The target is a cyclic nucleotide-binding domain-containing protein from Bacteroidota. Its site is an extended, mostly helical surface, completed by a few strand and loop residues, where hydrophobic side chains lie among polar and charged ones. A 64-residue minibinder lays its first helix along this surface, with support from its second helix and the segment that follows.

Target sequence: MLRINIDFLSYIESLAQTDVFNDKILLQPYKPKEVLLHQGDPVTKVIVIKEGITKCYITEENGKEYIPEFLSTGEIMGEIEFIGKKNCLCSVEAITPVSAYIIPLSVFEHLLKTDITFNNTLLEVESLRVFHTSERASFQQLYTVEHALEKLLELQEKEQVHISKEDMASYLGITTRTLNRALKKVQEEE

Starting binder sequence: DIREIMIKDTFSAIEGILDLFAGIDAAHAKRMASKLNKRFKAFWKKNPLLQPVFEKNIKRVFGK

All structures and outcomes here come from computation, and none reflects a measured affinity. Each trial alters the best design so far, called the reference, beginning with the starting binder.

Trial 1 combines I14→W and F21→Q in the binder's first helix, where I14 rests against target E126 and F21 against target I116 and N119. Computed binding goes down sharply. The tryptophan spreads over target L123, E126 and S127 and hydrogen-bonds to the L123 backbone, while the glutamine hydrogen-bonds to target N119 and N120. An indole may be too bulky for the middle of the interface, although the paired substitutions cannot be judged separately.

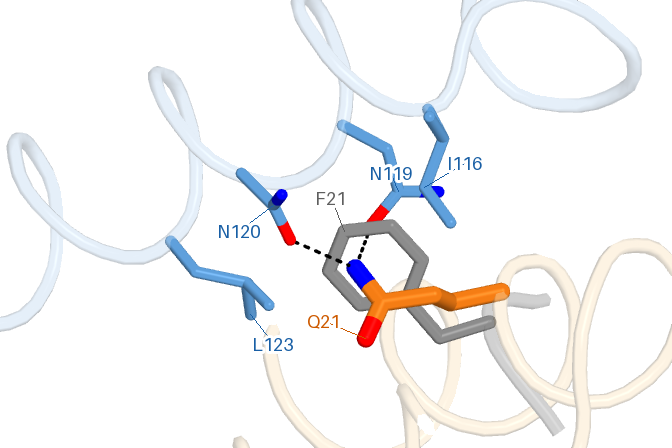
The F21→Q substitution beside target I116, N119, N120 and L123, with the old side chain in gray, the new one in orange and target residues in blue. Each close-up shows one of several predicted models, with close polar atoms joined by dashes; the discussion ignores those that don't recur across predictions.

Trial 2 makes R3→P near the start of the first helix. The arginine hydrogen-bonds to target Y66 and Q140 and lies against T133, R136 and A137. The substitution is predicted to strengthen binding, and this design becomes the reference. Proline touches only target A137. The likely benefit is the removal of a positive charge beside target R136, at a position early enough in the helix to tolerate proline.

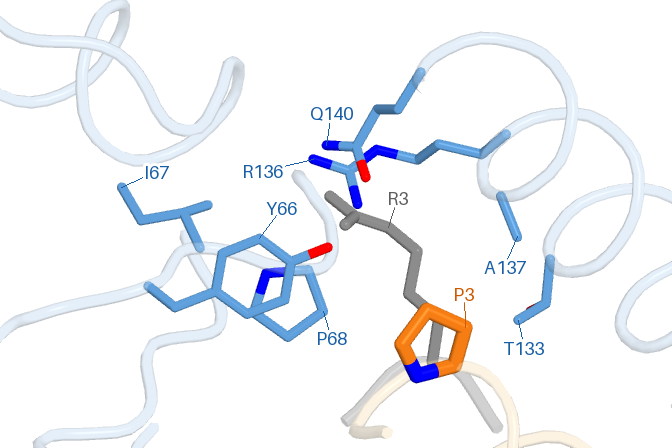
R3→P with target Y66, I67, P68, T133, R136, A137 and Q140.

Trial 3 pairs F11→V with L18→R. Binder F11 contacts target V130, and binder L18 contacts target L123. Together the substitutions are predicted to impair binding severely. The binder can no longer be placed reliably on the target, so no new contacts can be described. Shrinking one hydrophobic side chain and putting a charge in place of another plausibly undermines the central packing, but the share of each is unknown.

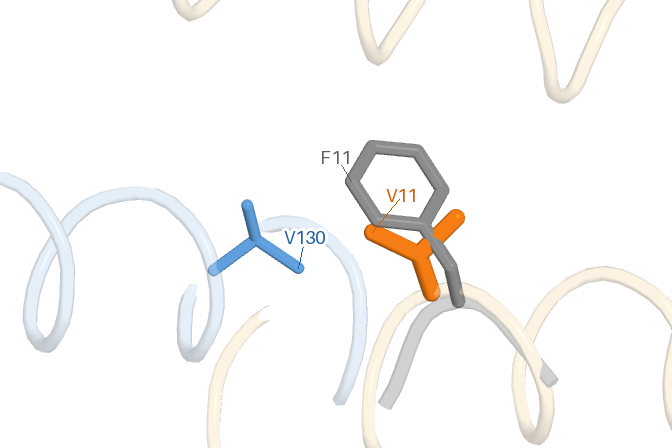
F11→V shown with target V130.

In trial 4, P3→F replaces the binder proline that touches target A137. Computed binding is essentially unchanged, and the reference keeps its proline. The phenyl ring reaches target Y66, P68, T133 and R136 as well as A137, and binder I2 regains a contact with target L89. This broader packing brings no clear predicted benefit, for reasons the contacts do not reveal.

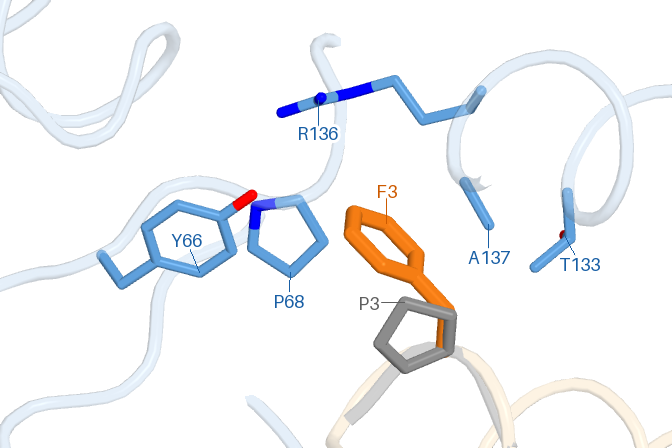
P3→F among target Y66, P68, T133, R136 and A137.

Trial 5 introduces L20→Y toward the far end of the first helix, where the leucine lies against target L112 and K113. Predicted binding stays level, so L20 is retained. Tyrosine meets the same partners, with small gains and losses of contact elsewhere. The position seems to accept either an aliphatic or an aromatic side chain, perhaps because both can cover the leucine and the hydrocarbon part of the lysine.

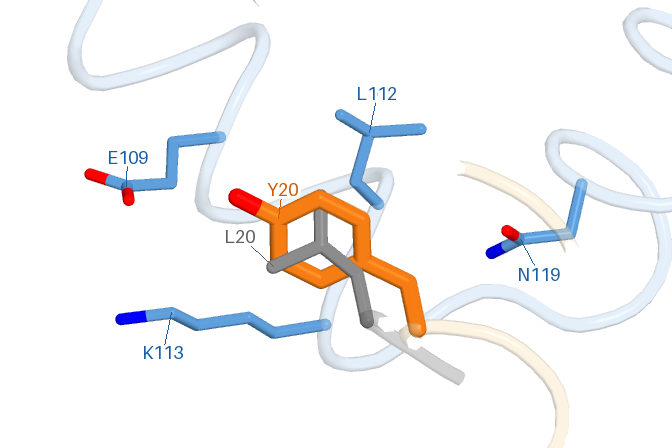
L20→Y near target E109, L112, K113 and N119.

Trial 6 tests A13→L at a binder alanine that sits against target I80 and I83. The substitution is predicted to weaken binding greatly. Leucine keeps those partners and also reaches target E79 and E126, but binder I5 loses its packing against target L89, as does binder D9 against target K86. The larger side chain probably acts as a wedge, disturbing the fit of the preceding helical turns where a methyl group lets them lie close.

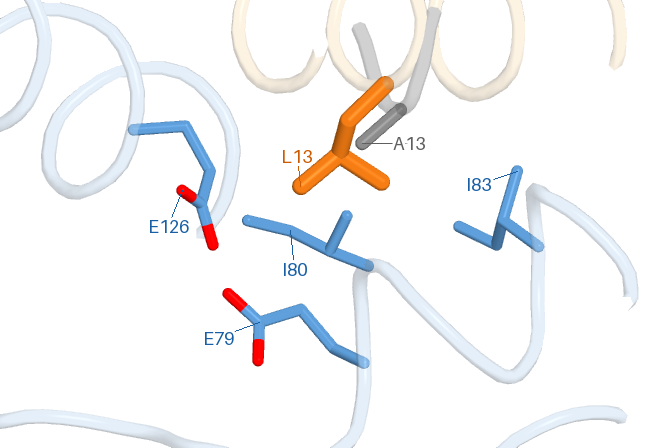
A13→L beside target E79, I80, I83 and E126.

Trial 7 joins D9→G and I24→H. Binder D9 forms a salt bridge with target K86, and binder I24 leans on target K113. Computed binding goes down. Glycine only grazes target I80, and histidine makes scant contact with target K113 and T114. The lost charge pair, the flexibility of glycine within a helix and the poorer packing at position 24 could all contribute, and this trial does not distinguish among them.

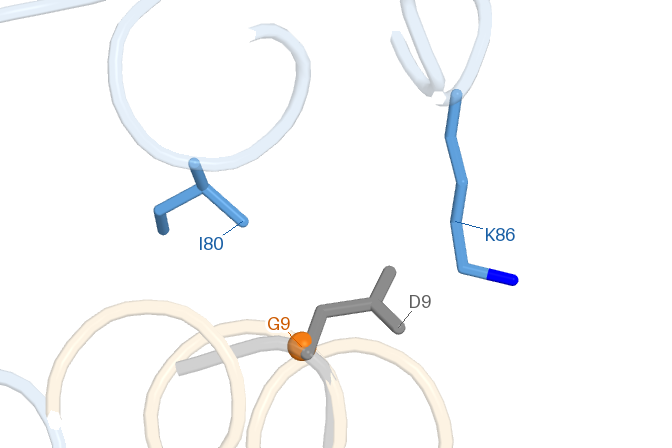
D9→G with target I80 and K86.

In trial 8, M6→Q changes a first-helix methionine that lies against target P68. A large fall in computed binding follows. Glutamine merely brushes target P68 and T133, while binder I2 and I5 lose their contacts with target I58 and L89, respectively. The two side chains are similar in length, which suggests that the nonpolar character of methionine helps seat this end of the helix against the proline ring.

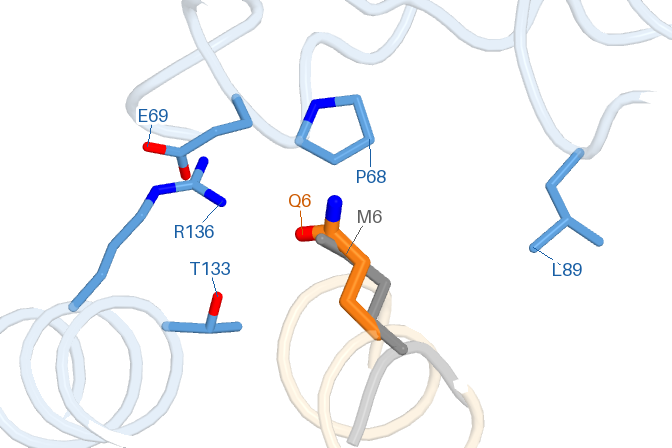
M6→Q among target P68, E69, L89, T133 and R136.

Trial 9 combines I14→L with R39→M. Binder I14 contacts target E126, while R39, on the binder's second helix, forms a salt bridge with target E124 and rests on F131. The pair is predicted to impair binding. Leucine touches target L123 and E126, and methionine preserves the F131 contact but cannot pair with E124. The missing salt bridge is the most visible explanation, though altered branching at position 14 may also matter.

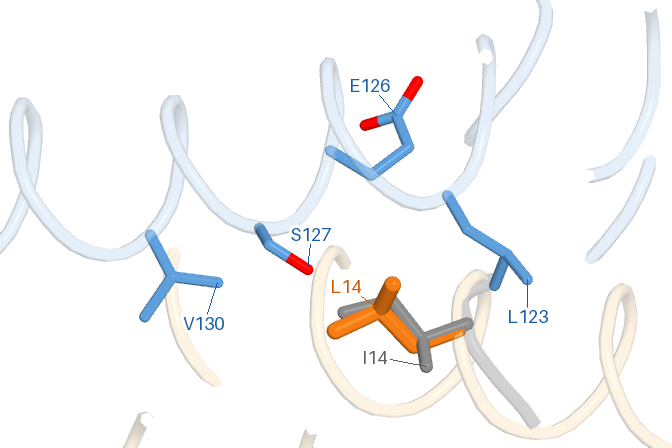
I14→L beside target L123, E126, S127 and V130.

Trial 10 makes G16→M at a first-helix glycine that has only marginal contact with target I83. This is predicted to weaken binding. Methionine settles against I83, but binder A13 loses target I80 and binder I5 loses target L89. Although methionine generally favors a helix more than glycine does, its bulk here appears to shift neighboring contacts, much as leucine does at position 13.

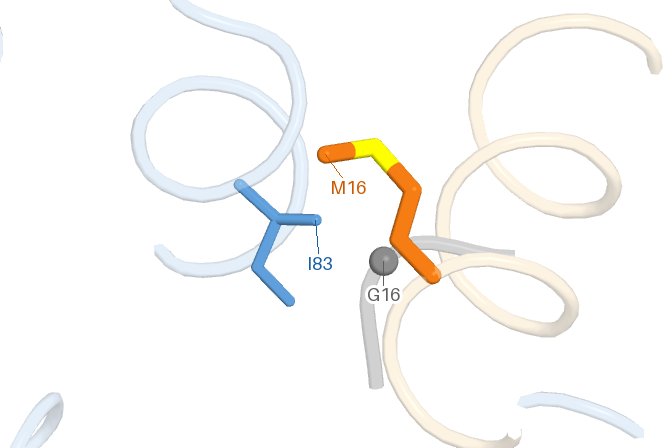
G16→M shown with target I83.

Trial 11 places L49→Q in the loop after the binder's second helix, where leucine touches target L142. There is no appreciable change in computed binding, and the reference stands. Glutamine hydrogen-bonds to target S138 and lies against Q141, while binder R39 gains a hydrogen bond to target S127. At this edge of the site, polar contacts seem able to replace a hydrophobic one on roughly equal terms.

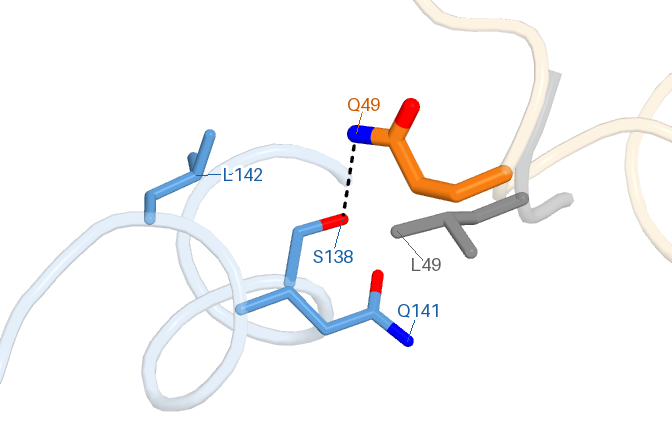
L49→Q near target S138, Q141 and L142.

In trial 12, I7→Y replaces a first-helix isoleucine nestled against target T133 and S134. Computed binding goes down steeply. Tyrosine retains both partners and adds a hydrogen bond to the S134 backbone, yet binder I2, P3 and I5 lose their respective contacts with target I58, A137 and L89. Making room for the ring probably displaces the start of the helix, at a cost the hydrogen bond cannot repay.

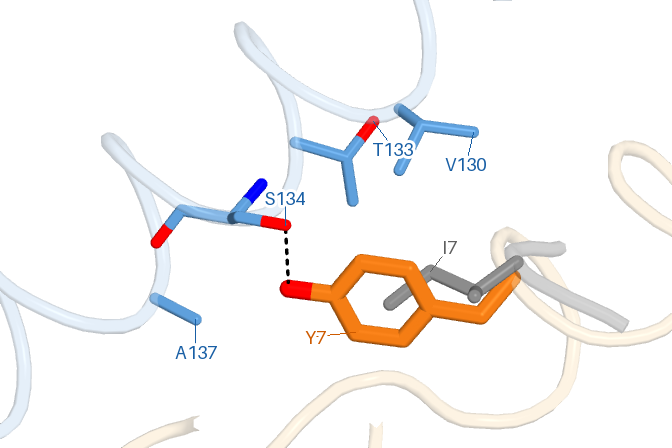
I7→Y with target V130, T133, S134 and A137.

Trial 13 makes F21→T. In the reference, this binder phenylalanine lies against target K113, I116 and N119. The substitution is predicted to improve binding, and T21 joins P3 in the new reference. Threonine hydrogen-bonds to target N119, and binder I14, I17 and I24 gain contacts with target L123, N119 and T114, respectively. A compact polar side chain may let the helix settle closer while satisfying the asparagine. Glutamine also bonds to N119 in trial 1, but the accompanying tryptophan obscures its effect.

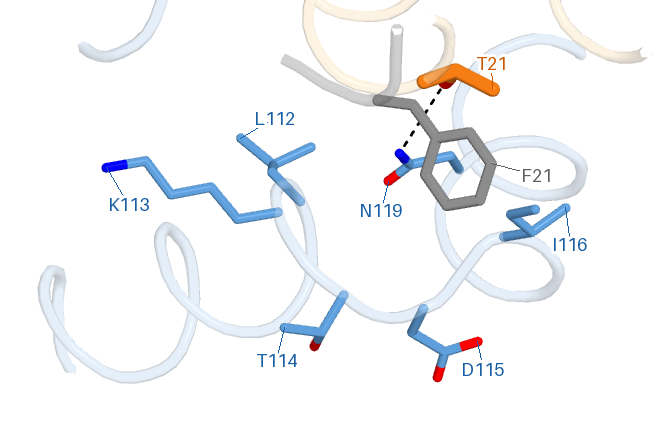
F21→T beside target L112, K113, T114, D115, I116 and N119.

Trial 14 tests L18→A at the binder leucine that contacts target L123. Binding is predicted to weaken. Alanine keeps no consistent contact with the target, presumably because it is too short to reach. This single substitution supports a role for hydrophobic bulk at position 18, and it agrees with trial 3, where the same leucine is among the residues replaced.

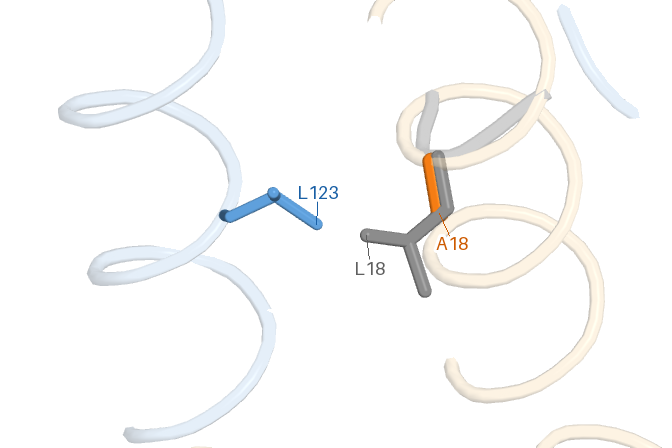
L18→A shown with target L123.

Trial 15 pairs P3→F with F54→L. Binder P3 touches target A137, and F54, on the binder's third helix, lies against target V130 and S134. Computed binding goes up, and both substitutions enter the reference. F3 spreads across target Y66, P68, T133, R136 and A137, whereas L54 only skims V130 and S134. Binder I2 and L49 gain contacts with target L89 and S138, respectively, and binder R39 hydrogen-bonds to target S127. Since P3→F alone is neutral in trial 4, the smaller residue at position 54 may ease the fit. However, F54→L is never tested alone and T21 is now present, so the gain may depend on the combination.

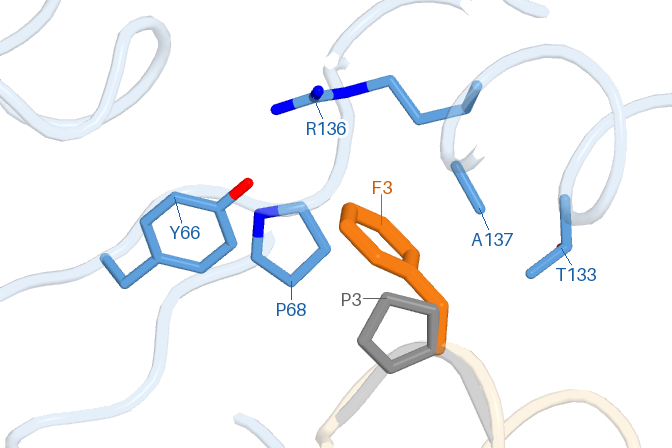
P3→F with target Y66, P68, T133, R136 and A137.

In trial 16, I7→E changes the binder isoleucine that now rests on target T133. The substitution is predicted to impair binding. Glutamate hydrogen-bonds to target S134, but binder M6 loses target T133 and binder L49 loses target S138 and L142. Partly burying a carboxylate is likely to be costly. As with tyrosine at this position, a new hydrogen bond seems a poor exchange for the fit of a compact hydrophobic side chain.

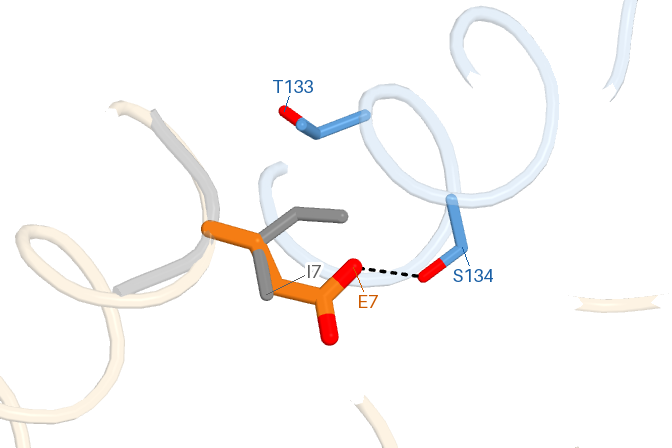
I7→E beside target T133 and S134.

Trial 17 introduces L50→N in the binder's loop, where leucine contacts target S134 and A137. Computed binding holds steady, and the reference keeps L50. Asparagine makes no persistent contact with the target, which suggests that the packing of this leucine contributes little.

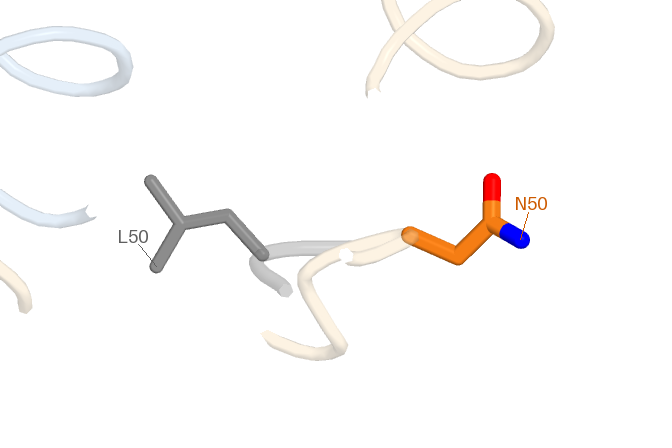
L50→N, with the old binder laid onto the new pose and no target residue close enough to be drawn.

The best design overall is that of trial 15. It differs from the starting binder by R3→F, F21→T and F54→L, and it is predicted to bind far more strongly, with a confidently modelled interface.

Final binder sequence: DIFEIMIKDTFSAIEGILDLTAGIDAAHAKRMASKLNKRFKAFWKKNPLLQPVLEKNIKRVFGK

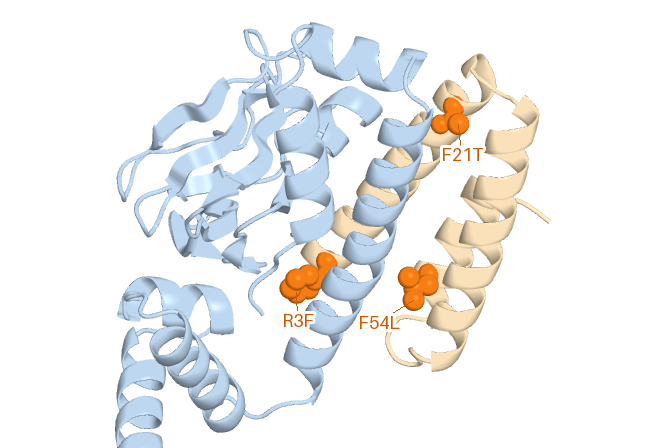
The whole final complex, with the target in pale blue, the binder in pale orange and the side chains that differ from the start as orange spheres.

Against this target, the predictions favor a closely seated first helix with hydrophobic side chains of the appropriate size. Single substitutions support binder M6 against target P68, I7 against target T133 and L18 against target L123, along with small residues at binder positions 13 and 16, facing the target's I80 and I83 patch. Paired substitutions argue less directly for keeping binder F11, I14 and I24, and the salt bridges from binder D9 to target K86 and from binder R39 to target E124. A small hydrogen-bonding residue suits binder position 21, opposite target N119. An uncharged residue suits position 3, beside target R136, and the best combination has phenylalanine there with leucine at position 54. Binder positions 20, 49 and 50 tolerate the alternatives tried.

The predictions disfavor arginine near target R136, added bulk at binder positions 7, 13 and 16, polar replacements at 6 and 7, and a shortened side chain at 18. An extra contact or hydrogen bond appears useful only when the rest of the helix stays seated on the target.